The target was rhamnose mutarotase from sordariomyceta.

Target sequence: MWAKPSSETGSAGAAVDDSNNNAPSSPRSPAHARRDSAVRNPGRRFAQIVKLRPEHIAEYEKAHAAVWPEVLQQIRACNIQDYSIYHDKDSGILFASFKYVGYDYAGDMEKMRENPKVREWWQMTDGWQESLVPGAKSSESGSPPWWKEVKEVFYNP

Starting nanobody, numbered sequentially along the chain: QVQLQESGGGLVQAGGSLRLSCAASGSTSSILYTGWYRQAPGKEREFVAGIFRFGIESYADSVKGRFTISRDNAKNTVYLQMNSLKPEDTAVYYCAVQLRPKGSYGVRDPEAFDYWGQGTQVTVSS

Folding the sequences together gives this model.
Amino acid sequence: MWAKPSSETGSAGAAVDDSNNNAPSSPRSPAHARRDSAVRNPGRRFAQIVKLRPEHIAEYEKAHAAVWPEVLQQIRACNIQDYSIYHDKDSGILFASFKYVGYDYAGDMEKMRENPKVREWWQMTDGWQESLVPGAKSSESGSPPWWKEVKEVFYNP
Amino acid sequence: QVQLQESGGGLVQAGGSLRLSCAASGSTSSILYTGWYRQAPGKEREFVAGIFRFGIESYADSVKGRFTISRDNAKNTVYLQMNSLKPEDTAVYYCAVQLRPKGSYGVRDPEAFDYWGQGTQVTVSS
Repeated sequence: MWAKPSSETGSAGAAVDDSNNNAPSSPRSPAHARRDSAVRNPGRRFAQIVKLRPEHIAEYEKAHAAVWPEVLQQIRACNIQDYSIYHDKDSGILFASFKYVGYDYAGDMEKMRENPKVREWWQMTDGWQESLVPGAKSSESGSPPWWKEVKEVFYNP
Repeated sequence: QVQLQESGGGLVQAGGSLRLSCAASGSTSSILYTGWYRQAPGKEREFVAGIFRFGIESYADSVKGRFTISRDNAKNTVYLQMNSLKPEDTAVYYCAVQLRPKGSYGVRDPEAFDYWGQGTQVTVSS
């Protein structure tokens, strides 16, 4: 299960460093209307880490081999794509990445939190993980975030 | 408030079986995770097995393949089926429950548990 990134602007650990979202627009000119029908939101990329407690590796892998359909449906409904979680056993790090293609990240993450099945999933996975964010309580509370956001330092599409 | 009552302990020969029960009463709909712990004389309390409300199970390495945890939601009872018992399984067995995750503690950490039973003695003779 992925964790909600911080939505707070101005927080040192909360920013998503996605140049597509931060790039200044070209000088204002009328956009060609026909291009709008072919253009998709290019998306924002997220990368996050948390520790996996080593006694729970088997449970974690088993759960993620058969993620509950309701959780998968909510991830899709919240405009999350290309969601991957990698585990490095030596460091204990779970590394997650995903692409958000919606237009209201905070609103979509609130819809995620409102889903009772997602909350149940988080209650399970939180107990297998150790947050790297000081003061984090749970994925559900999300303030501060359970998964630590990490900076994108290179991207080649 | 949740109250827990263990039962099913007793004396059994090595190689035998016992089934422990942990019956919960009170505000049982709020239980997230039920665990079994054991404590032999002079030793630290150790995790044996646990089960989430959703049915996901976990086991200590020392009991994998021999013990099975299960739950009956209608009876608010969690069972520990103990097969192929060994003298080193001799201990007082406690059940315990968590109502919610506690961010500082992993799910098996005793500090993560809100309520504990009184314990039931299991003695495995050689």

Binding was never measured; all structures and outcomes described here are computational predictions.

In the first trial, the nanobody variant F54S/V107A was predicted to be a better binder than the starting design, and it became the reference. In CDR2, S54 kept the contact with target W68 but gave up those with E120 and M124. In CDR3, A107 retained the backbone-to-backbone hydrogen bond with target G127, which needs no particular side chain. Binder R108 gained a hydrogen bond to the target E55 backbone, while binder R53 lost one to target Q123.

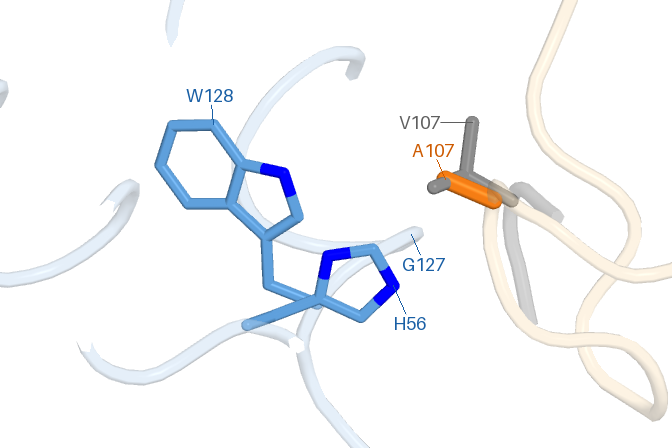
V107A beside target H56, G127 and W128, with the old side chain gray, the new one orange and target residues blue. The close-ups each come from a single predicted structure, whose polar contacts are dashed; a bond that most other predictions lack is treated as absent in the text.

When S58P/Y105W was introduced, predicted binding declined sharply. S58 in CDR2 had hydrogen-bonded to target E59, whereas Y105 in CDR3 had only grazed target R53. The variant could not be placed reliably, possibly because proline lacks the serine hydroxyl and restricts the backbone.

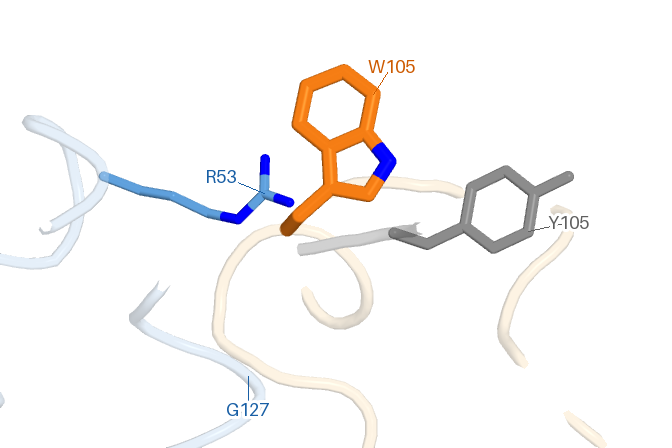
Y105W overlaid on the reference pose, with target R53 and G127.

With L32I/R108T, binding was expected to fall far below that of the reference. L32 in CDR1 had rested against target Q123, and binder R108 had touched target E55 and H56 and formed a salt bridge with E59. No dependable pose emerged, but a short, neutral threonine could not replace that charge pair.

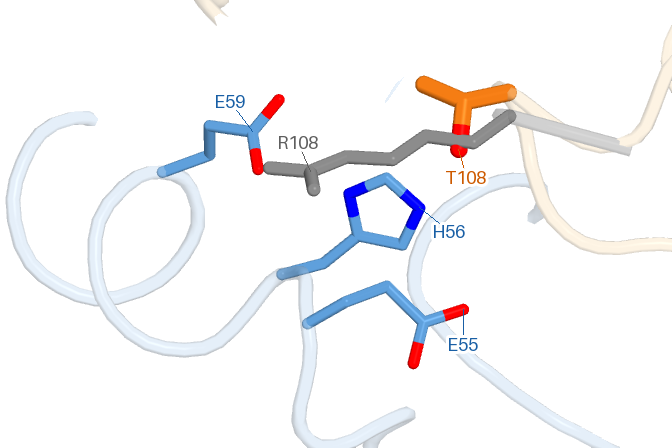
R108T with target E55, H56 and E59.

The F52L/S104L variant was modelled as a much worse binder, with an uncertain placement. F52 in CDR2 had lain against target M124 and W128, while S104 in CDR3 had skimmed target R53. Leucine may have covered the hydrophobic patch less well than the aromatic ring, or crowded CDR3.

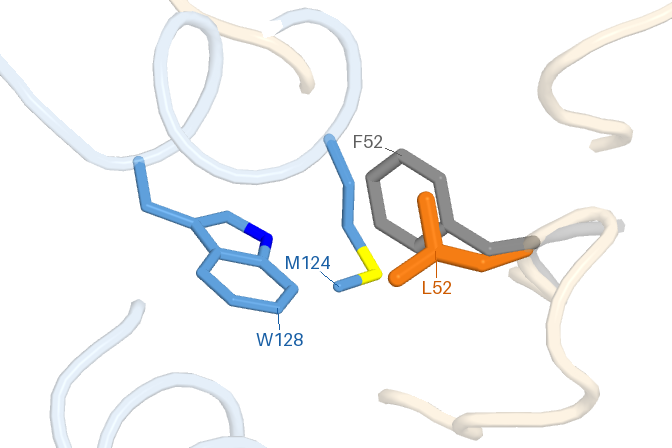
F52L overlaid on the reference pose, with target M124 and W128.

Introducing G106M/R108H greatly weakened predicted binding and left the pose unresolved. G106 in CDR3 had lightly touched target R53 and G127, and methionine added bulk there. Histidine, shorter than arginine and mostly neutral, was probably a poor partner for target E59.

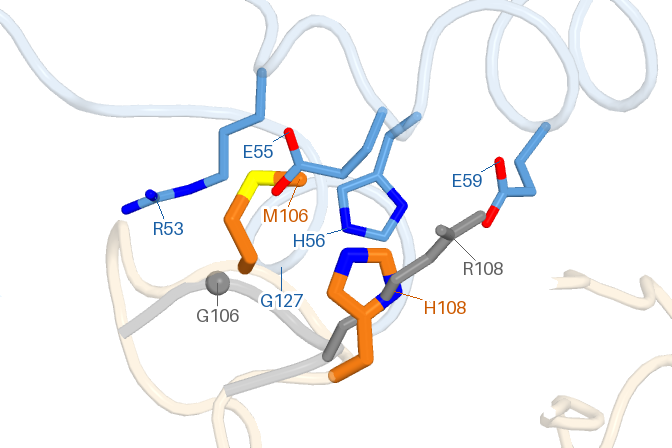
G106M/R108H overlaid on the reference pose, with target R53, E55, H56, E59 and G127.

For S54L/S58N, a large decrease in binding was expected, and no reliable complex was obtained. Leucine enlarged the side chain beside target W68, and asparagine may have missed the geometry of the serine hydrogen bond to target E59.

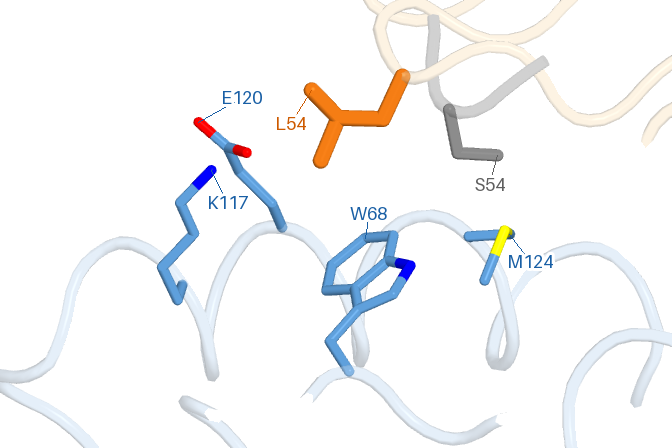
S54L with target W68, K117, E120 and M124.

E57K/R108E gave a far worse predicted binder with no settled pose. E57 in CDR2 had made only marginal contact with target E59. Reversing the charge at binder position 108 was the likelier cause, since glutamate would repel target E55 and E59.

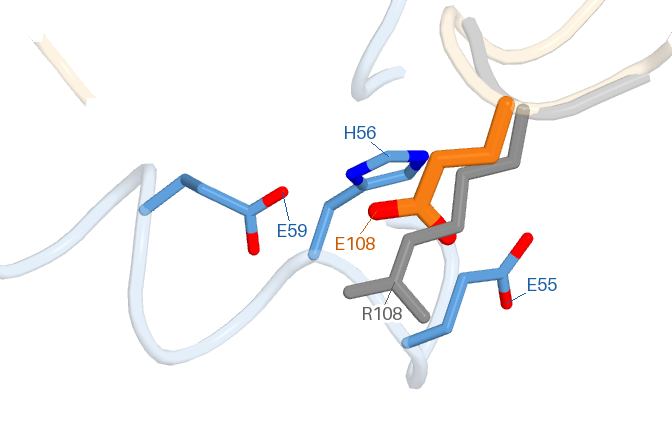
R108E overlaid on the reference pose, with target E55, H56 and E59.

When S54A/S104G was introduced, predicted binding improved, and both changes entered the reference. Binder A54 still met target W68, and binder G104 still brushed target R53, so the contacts did not explain the gain. A methyl group may have suited the tryptophan better than a hydroxyl, or glycine may have relaxed CDR3.

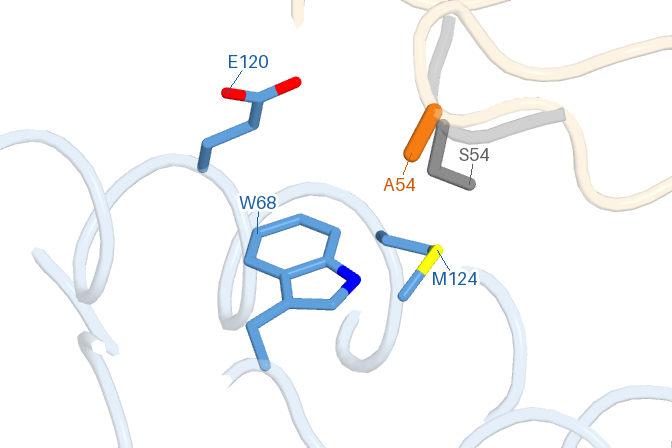
S54A with target W68, E120 and M124.

With S58N/R108M, binding was expected to drop steeply, and the binder's position was uncertain. Both original residues had engaged target E59. Methionine keeps much of arginine's length but none of its charge, so it could not have preserved the salt bridge.

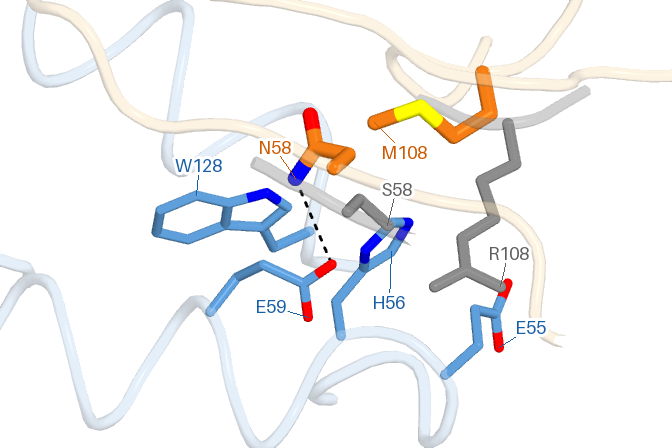
S58N/R108M with target E55, H56, E59 and W128.

The I56F/G103S variant was predicted to bind better and became the reference. F56 in CDR2 contacted the same target residues as isoleucine (E59, K62, A63, M124 and W128), perhaps filling the space between the helices more fully. In CDR3, G103 had barely reached target K137 and W146, whereas S103 leaned on K137 and hydrogen-bonded to the target A136 backbone. Either change could have produced the gain, which came although binder R108 lost its hydrogen bond to target E55.

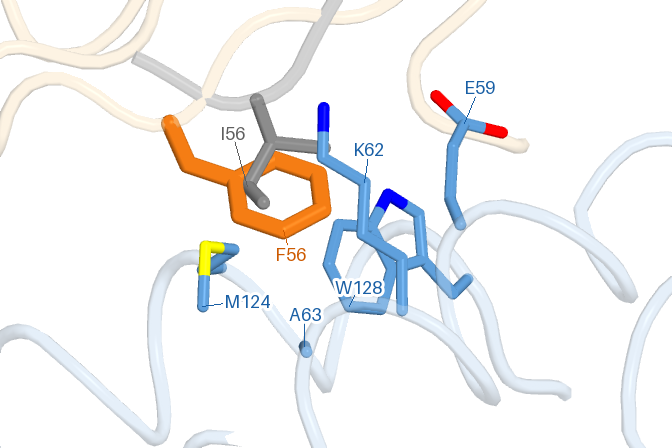
I56F with target E59, K62, A63, M124 and W128.

On introducing Y105Q/G106Y, computed binding fell heavily, with no trustworthy pose. Both CDR3 residues had made only glancing contacts around target R53 and G127, which did little to explain the loss. The loop may have needed glycine's small size or flexibility.

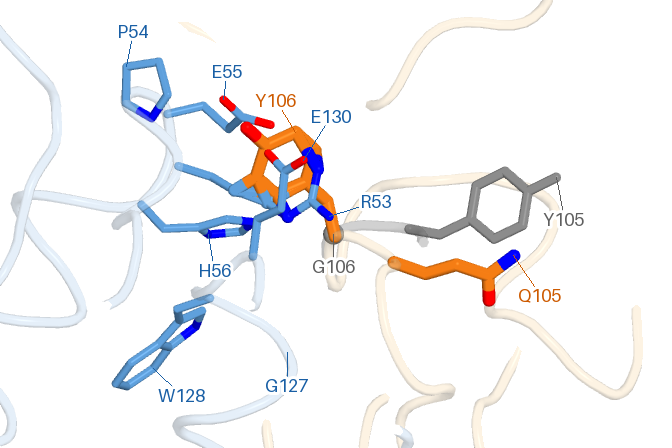
Y105Q/G106Y with nearby target residues, including R53, H56 and G127.

For S58K/G104L, binding was expected to be much weaker, and the complex was poorly defined. Lysine could in principle pair with target E59, but may have been too long for the space serine occupied. Leucine also added bulk near target R53.

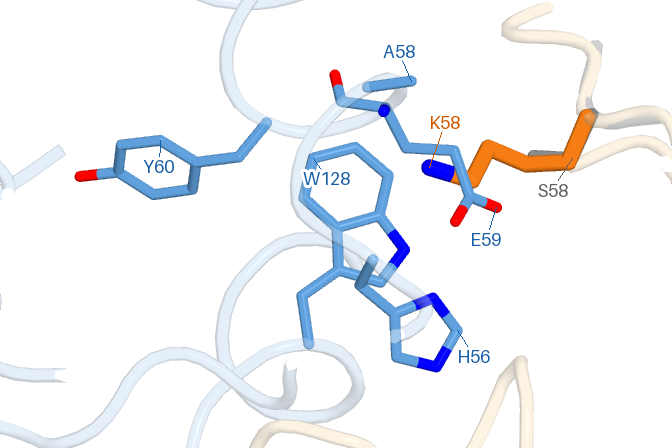
S58K overlaid on the reference pose, with target H56, A58, E59, Y60 and W128.

The F56Y/E57P variant was a far worse binder in the prediction. Binder Y56 hydrogen-bonded to target W68 but lost contact with E59 and W128, and the faint contact of binder position 57 moved from target K62 to E59. The pose shifted, and binder R108 lost its salt bridge with target E59.

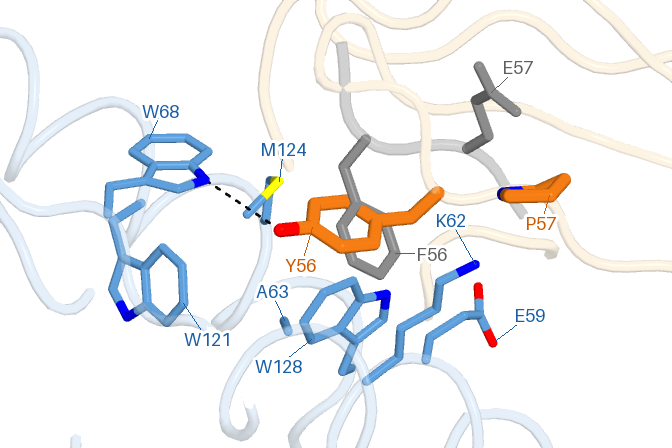
F56Y/E57P with target E59, K62, A63, W68, W121, M124 and W128.

When F56Y/S103D was introduced, predicted binding again declined sharply. Binder D103 stayed against target K137 but lost the hydrogen bond to A136. Binder Y56 again bonded to target W68 and left E59, and the salt bridge from binder R108 again disappeared. This recurrence suggested that the tyrosine hydroxyl disturbed the interface, although F56Y was never tested alone.

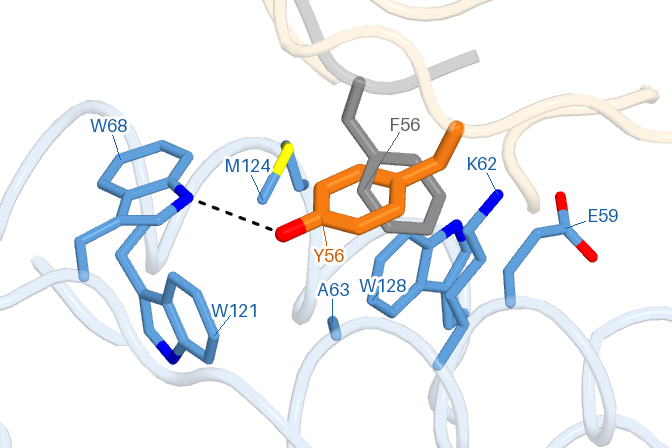
F56Y with target E59, K62, A63, W68, W121, M124 and W128.

With F56W/R108N, binding was expected to decrease greatly, and no pose was convincing. Tryptophan may have been too large for the site bordered by target A63, M124 and W128, while asparagine removed the charge facing target E59.

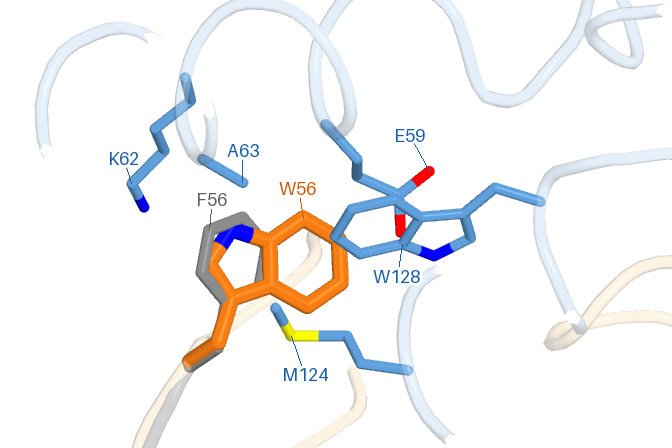
F56W overlaid on the reference pose, with target E59, K62, A63, M124 and W128.

Y105E/G106L yielded a much poorer modelled binder that could not be positioned reliably. The original residues had only skirted target R53 and G127, with the glycine also near target H56. As with Y105Q/G106Y, altered loop shape was a plausible cause.

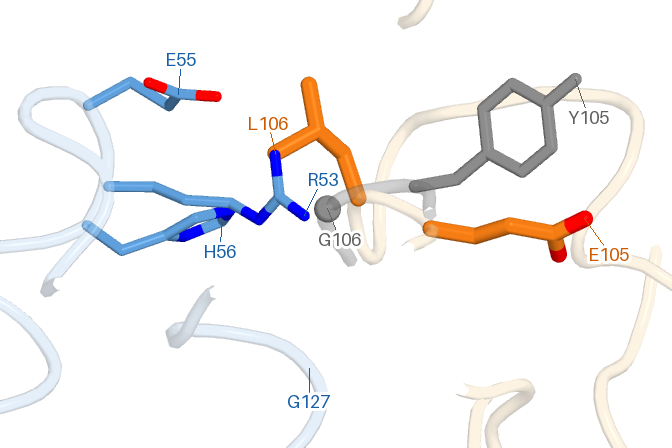
Y105E/G106L with target R53, E55, H56 and G127.

Introducing S58R/S103Y lowered predicted binding severely and left the placement in doubt. The serines had hydrogen-bonded to target E59 and the A136 backbone, respectively, and much larger side chains probably could not reproduce such close contacts.

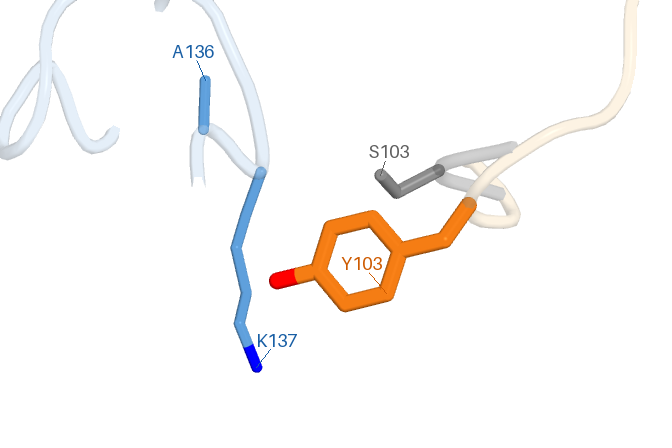
S103Y overlaid on the reference pose, with target A136 and K137.

The best design was the reference established by I56F/G103S. It carried F54A/I56F/G103S/S104G/V107A relative to the start and was predicted to bind far better, with a confidently modelled interface.

Final sequence: QVQLQESGGGLVQAGGSLRLSCAASGSTSSILYTGWYRQAPGKEREFVAGIFRAGFESYADSVKGRFTISRDNAKNTVYLQMNSLKPEDTAVYYCAVQLRPKSGYGARDPEAFDYWGQGTQVTVSS

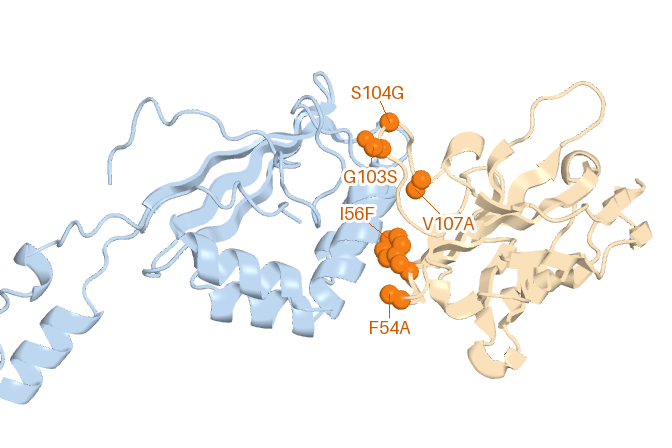
The final complex, with the target pale blue, the binder pale orange and side chains that differ from the start as orange spheres.

Overall, the predictions favored a hydrophobic CDR2 core bordered by polar contacts. Binder F52 and F56 covered target M124 and W128, while binder S58 and R108 engaged target E59 through a short hydroxyl side chain and a long cationic one. A small residue suited binder position 54, where alanine met target W68 and, in the final model, hydrogen-bonded through its backbone to E120. In that model, binder R53 also paired with target E120 and hydrogen-bonded to Q123, against which binder L32 and P101 rested. In CDR3, small residues were favored: S103 and A107 bonded to the target backbone at A136 and G127, with glycines at binder positions 104 and 106.

The predictions disfavored replacing binder S58 or R108, placing tyrosine or tryptophan at position 56, and putting bulky residues at 103, 104 or 106. Because every trial combined two changes, these preferences for individual positions remained inferences.